Engineer: The surface this minibinder covers is a set of strands and loops on a DUF4873 domain-containing protein, where aromatic rings lie among charged side chains.

The target is: MDRHDEHSAHEEHPEDDGYTGSATLVIGEQEIDVRVTLRGHFQPIDGYYRWYGRIDADPVVSEAVGGRKTKATLRTPGAEAEGELSDPDPWDRYRIMGTSRPPFVVQTTLDHADI

The starting binder, 66 residues long, is: SSRERVRILSRFIIKNAEKIRTIVERFLNGESSYEGLGYYVEDIEKAVADMLKAMEEVVEAERAAQ

Here is the predicted structure of the unmutated complex.
Amino acid sequence: MDRHDEHSAHEEHPEDDGYTGSATLVIGEQEIDVRVTLRGHFQPIDGYYRWYGRIDADPVVSEAVGGRKTKATLRTPGAEAEGELSDPDPWDRYRIMGTSRPPFVVQTTLDHADI
Amino acid sequence: SSRERVRILSRFIIKNAEKIRTIVERFLNGESSYEGLGYYVEDIEKAVADMLKAMEEVVEAERAAQ
């Protein structure tokens, strides 16, 4: 009778990076306070760090983006990076993704070493 | 409407499944990892659940229209 599958045993492998919390979404000259859930990982084969995630539903974001692909900067307390916003999902959340240093601190012992 | 919601969710499921296929193909070709796969799976699970709920609302609306 186990009812813990939603949060149980989800022990991340060492390559799982991320950030969940408050952030500032910058679209052009507009800055919007948002909440985000981000993840990222290094892709040894392409040699890129990939990051992606969701921006919680927010009417200000929806009006600013208008349901179109838009470049934006995502700023968290520890870092910032440019990403691309995709179409909104059926819950009015926007996906954002990028390939480079992520908009959050990456916890690794060899951060400056490429693999 | 609930009927439109069903269509929107079903289309969204298809879009996410296409992303999964792309990730799987790149992974199998040795071009990338599959680390982003779970992101799309989670959204499909949510969309299926909401679509089934919306379908029940359609059935209830059809019953009420009789």

How do they fit together?

Analyst: Structures and outcomes alike are computed here, and none comes from an assay. On the binder's first helix, R5, I8, L9 and F12 gather around P90 in a target loop. On its second helix, K46, A47 and D50 meet the neighbouring target W91, while Y39 lies across the strands and E42 and D43 pair with target arginines. The binder's connecting loop reaches target H41 and Q43.

Engineer: The opening round makes the binder replacements E31D, E35D and K46Q. What happens?

Analyst: Predicted binding is weaker, so the starting design remains the current lead. There, E31 grazes target I45, E35 rests on target H41, and K46 lies against target W91. The replacements shorten both acids and remove a positive charge, but the variant has no reliable placement, and their effects can't be separated.

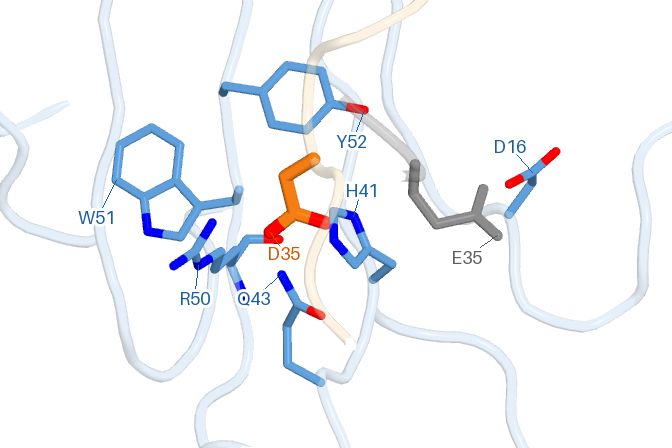
E35D is shown near target H41, Q43 and Y52, with the old side chain gray, the new one orange and target residues blue. Only one of the repeated predictions is pictured each time, with dashes for its possible hydrogen bonds; some don't hold up in repeat predictions, and the text doesn't count them.

Engineer: What about K46E alone?

Analyst: It is predicted to diminish binding sharply. Lysine's long carbon chain lies against target W91, whereas glutamate is shorter and oppositely charged. It may be a poorer partner for that electron-rich ring, though its position is too uncertain to confirm this.

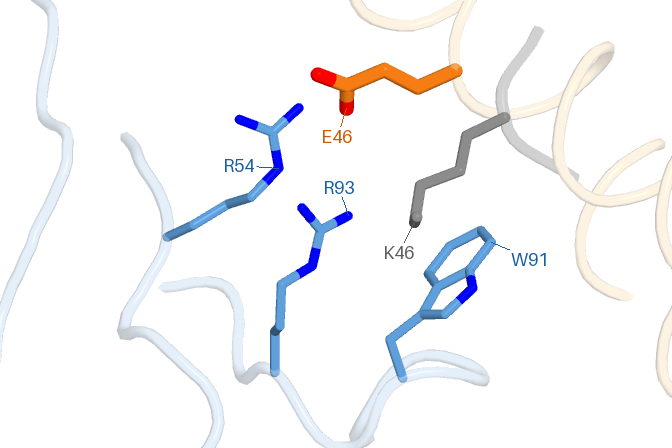
K46E appears with target R54, W91 and R93.

Engineer: And S32K with E35Y, both in the connecting loop?

Analyst: That variant is expected to be a weaker binder. The small S32, which brushes target Q43 and I45, becomes long and positive, and the acid on target H41 becomes aromatic. No dependable arrangement emerges to show which matters.

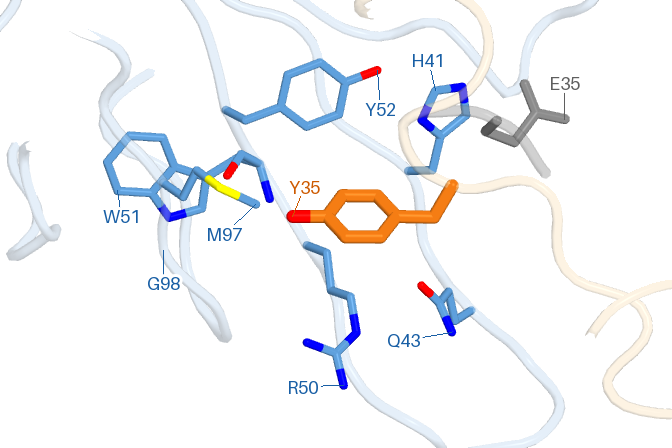
E35Y is drawn with target H41, R50, Y52 and M97.

Engineer: How do F12D and Y39F fare?

Analyst: Predicted binding is much weaker. F12 nestles against target D89, P90, W91 and R95, so aspartate would trade a broad ring for a negative charge near another acid. Y39 hydrogen-bonds to target R95 and the backbone of G53, and phenylalanine lacks its hydroxyl. Either loss could hurt, but the new contacts are unresolved.

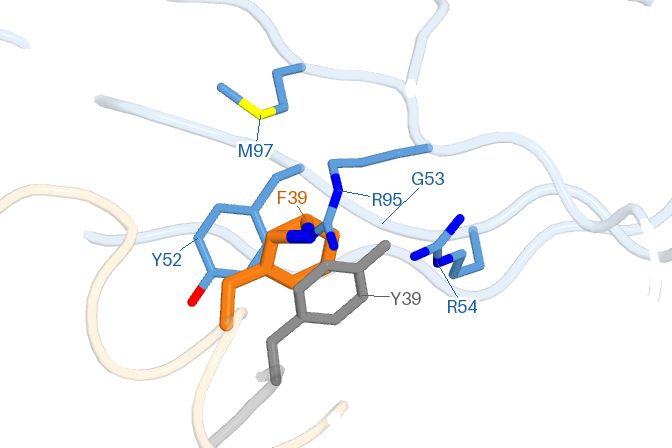
Y39F is shown beside target Y52, G53, R54 and R95.

Engineer: What comes of R5Y, E35S and Y39D?

Analyst: Together they are predicted to diminish binding. In the current lead, R5 hydrogen-bonds to the backbone of target P90, E35 touches target H41, and Y39 covers target Y52, G53, R54 and R95. Aspartate could hardly cover as much as tyrosine, but with the other replacements present and no trustworthy pose, that is only a possible cause.

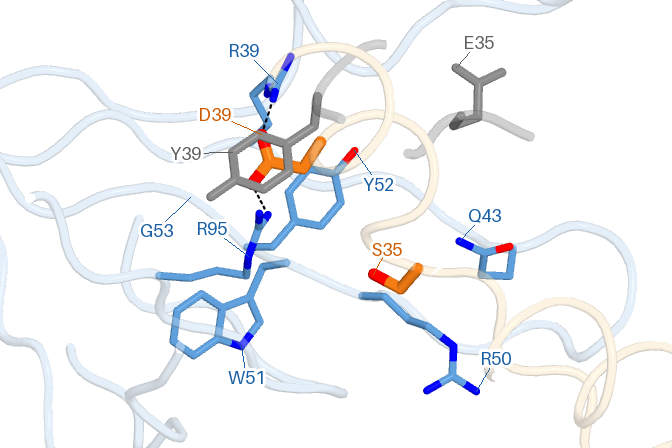
Y39D and E35S appear with target Q43, Y52, G53 and R95.

Engineer: Next come R5F, L9F and D50E. What is the result?

Analyst: This is expected to be a far weaker binder. R5 and L9 both sit against target P90, and D50 hydrogen-bonds to target W91. Rigid rings might crowd the proline, or the longer acid might misplace that bond. The prediction doesn't settle where any of them goes.

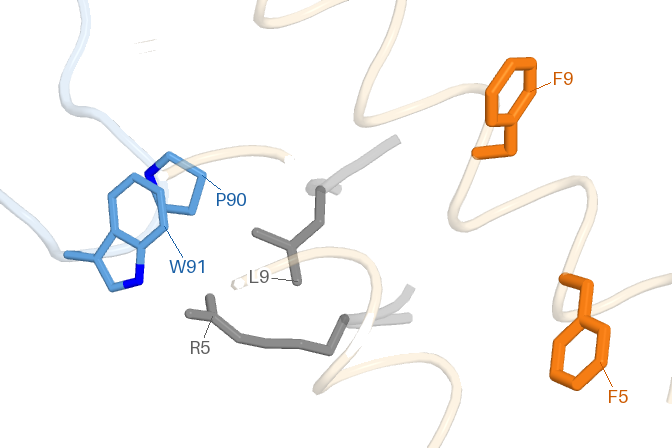
R5F and L9F are drawn beside target P90 and W91.

Engineer: What do F12V, G30N and E35D do?

Analyst: They make predicted binding much weaker. Valine offers less surface than the F12 ring on the target's P90 loop. Asparagine replaces a flexible glycine at the edge of target I45, and aspartate shortens the side chain that reaches target H41. Lost packing is plausible, although this variant can't be placed with confidence.

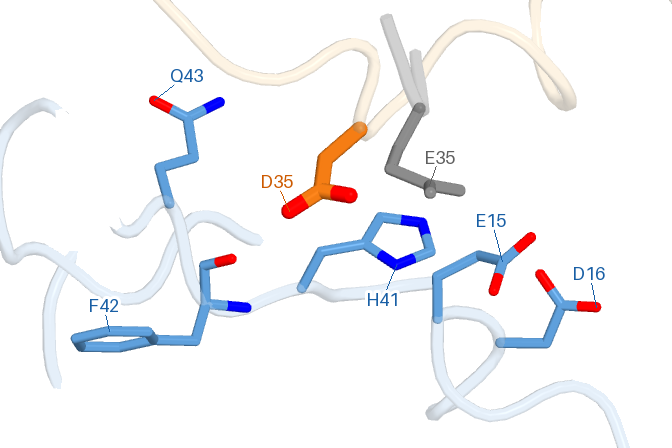
E35D is shown with target D16, H41, F42 and Q43.

Engineer: How about R5M, I8Y and G36V?

Analyst: The combination is predicted to diminish binding greatly. Methionine can't reproduce arginine's hydrogen bond to target P90, tyrosine adds bulk where I8 meets that proline, and valine puts a branched side chain where G36 skims target H41 and Y52. Without a reliable complex, the cause stays open.

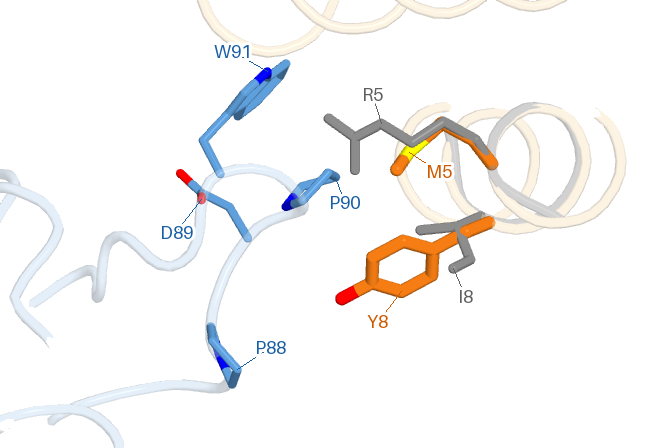
R5M and I8Y appear near target P88, D89, P90 and W91.

Engineer: What does E31D do by itself?

Analyst: Predicted binding is essentially unchanged, and the replacement isn't kept. Where E31 only grazes target I45, D31 settles against target P44 and I45. Elsewhere, binder E42 loses its salt bridge to target R54, so gain and loss may cancel. This suggests that the opening round's decline involves E35D or K46Q.

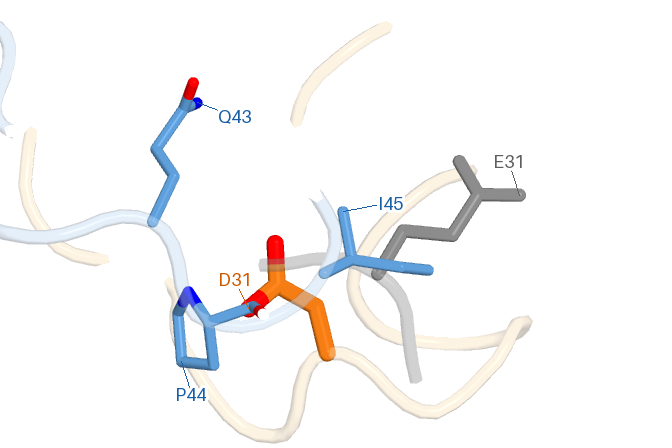
E31D is drawn with target Q43, P44 and I45.

Engineer: And K15Y paired with E35I?

Analyst: A weaker binder is expected. K15, on the first helix, just reaches target D87, and tyrosine would remove any attraction between their charges. Isoleucine puts a branched, nonpolar group where E35 meets target H41. Neither new side chain has a dependable position, so neither can be singled out.

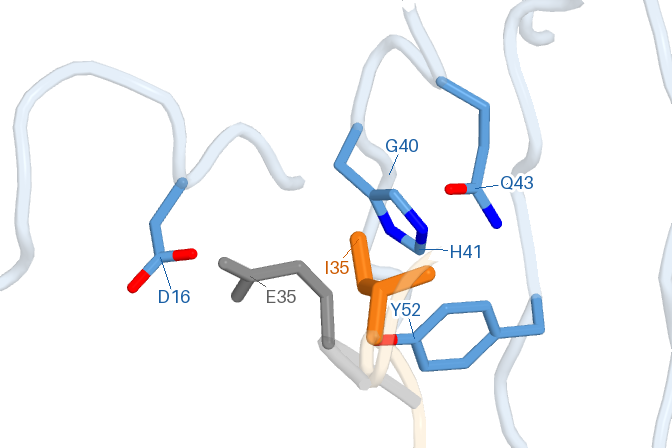
E35I is shown near target D16, H41, Q43 and Y52.

Engineer: F12W and A47L both enlarge a side chain. How does that go?

Analyst: Predicted binding is far weaker. F12 and A47 both touch target W91, from different helices. Enlarging them together may leave too little room for the target loop, an inference from the old contacts because the new ones are uncertain.

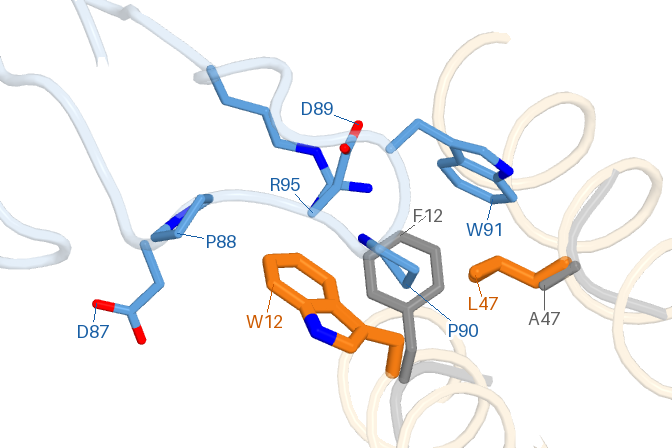
F12W and A47L appear with target D89, P90, W91 and R95.

Engineer: What about S32L alone?

Analyst: It is predicted to diminish binding, leaving the starting design as the current lead. Serine's faint contact with target Q43 and I45 doesn't explain this, and leucine has no secure placement. Since the variant with lysine here also fares worse, this loop position may prefer something small.

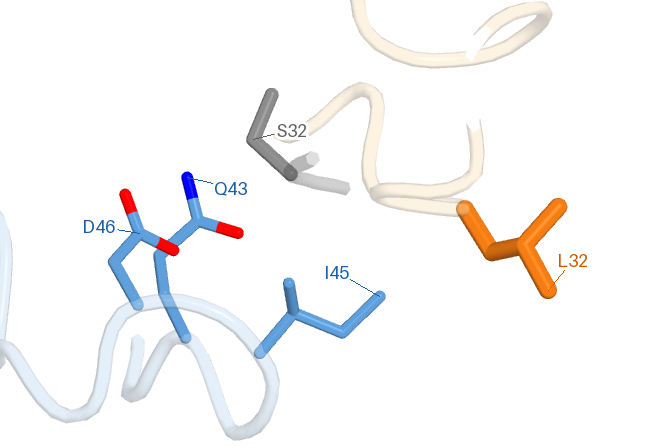
S32L is drawn beside target Q43, I45 and D46.

Engineer: What happens with D43N, on the second helix?

Analyst: It is predicted to boost binding, and this variant becomes the current lead. D43 forms salt bridges with target R54, R93 and R95, but also sits close to the negative target D89. The similarly sized, neutral N43 simply hydrogen-bonds to R54. Binder N16 also loses its hydrogen bond to target R95, and binder Y40 its packing there. Relief from repulsion, or a lower cost of shedding water, may outweigh those losses.

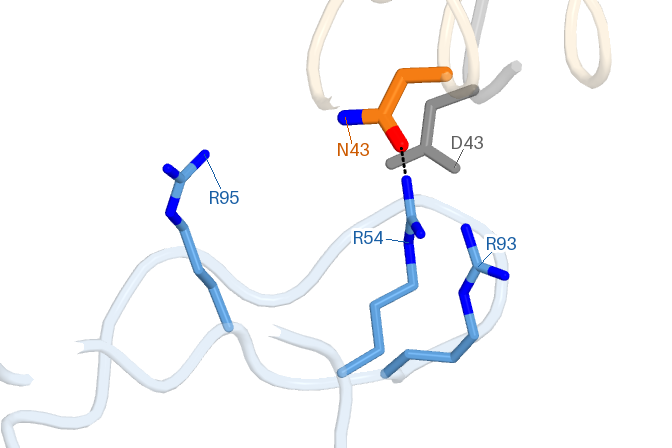
D43N is shown with target R54, R93 and R95.

Engineer: With N43 in place, how does E35Y fare?

Analyst: It is expected to be a much weaker binder, so E35 stays. Tyrosine rests on target H41 just as glutamate does, but the binder shifts on the target. The ring may not be accommodated in the earlier arrangement, though that contact alone doesn't explain so large a drop.

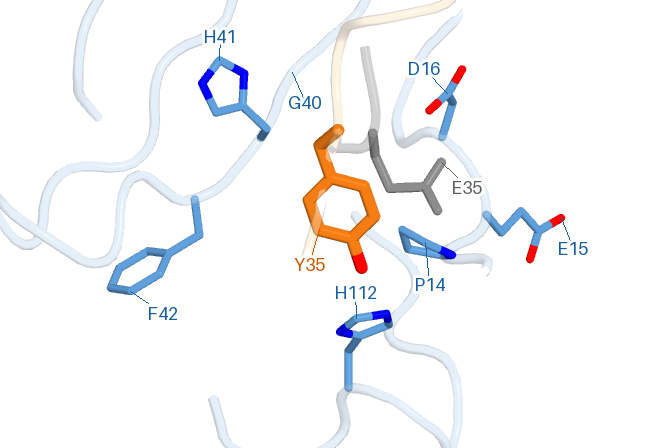
E35Y appears near target D16, G40, H41 and F42.

Engineer: What about R5W, E18Q and E35W?

Analyst: Predicted binding is stronger, and all three join N43 in the current lead. W5 gives up arginine's hydrogen bond but lies against target W91 as well as P90, and binder D50 gains packing on W91. W35 extends beyond target H41 to D16, R39, G40 and Y52. Binder position 18 has no lasting target contact before or after. The broad tryptophan rings probably help by covering more surface, but no replacement is isolated.

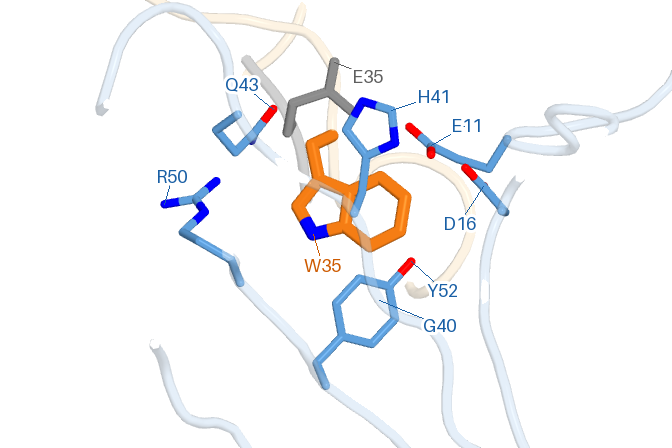
E35W is drawn with target D16, G40, H41 and Y52.

Engineer: And R21E with G36L?

Analyst: The pair is predicted to boost binding, and both are kept. Near the start of the second helix, L36 presses against target Y52, which glycine only skims. Binder W35 gains target M97 while leaving R39 and G40. Leucine may fill a gap beside the aromatic ring, and it generally favors helices more than glycine or the earlier valine does. Neither R21 nor E21 steadily touches the target, but that charge reversal could still contribute.

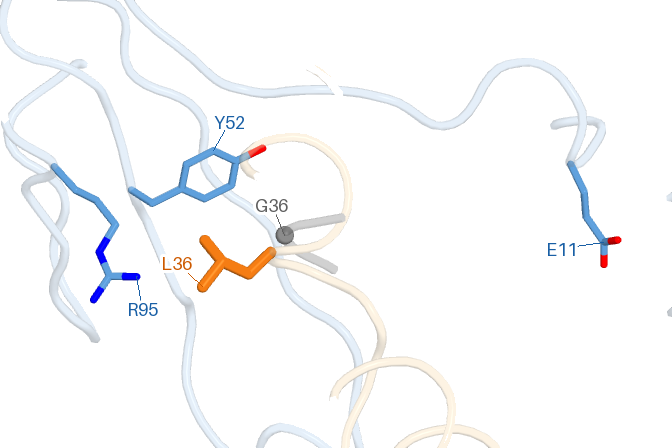
G36L is shown with target E11, Y52 and R95.

Engineer: Which design comes out best overall?

Analyst: The one carrying R5W, E18Q, R21E, E35W, G36L and D43N. Its predicted binding is far stronger than the starting design's, and its interface is modelled with confidence.

Its sequence is: SSREWVRILSRFIIKNAQKIETIVERFLNGESSYWLLGYYVENIEKAVADMLKAMEEVVEAERAAQ

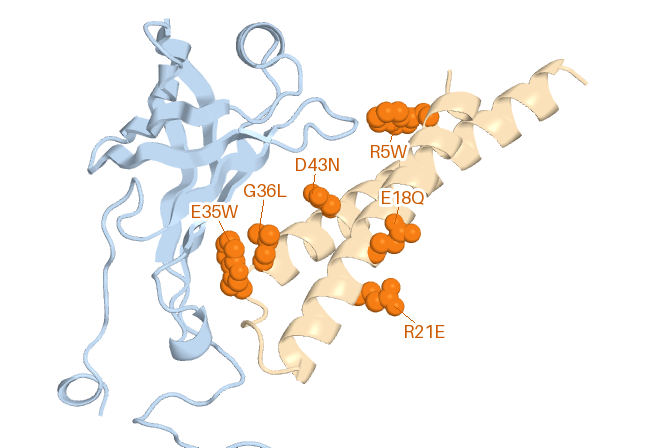
The whole complex shows the target in pale blue and the binder in pale orange, with side chains that differ from the start as orange spheres.

Engineer: So what does this target want from a binder?

Analyst: The predictions favor a fitted, largely nonpolar cradle for target P90 and W91. Binder W5, I8, L9, F12 and A47 supply it, along with the long chain of K46 and a hydrogen bond from D50. Around target Y52, they favor broad packing from binder W35, L36 and Y39. Polar partners serve the charged residues: binder E42 and a neutral N43 meet target R54, binder Y40 bonds to target R95, and binder S33 to target D46.

The single replacements argue against an acid at binder position 43 or 46, leucine at 32, and tyrosine at 35, where being aromatic is evidently not enough. Less certainly, the combined ones argue against replacing F12 or Y39, or enlarging A47. Overall, the predictions favor added packing around the target's rings, with each charge judged against nearby acids as well as arginines.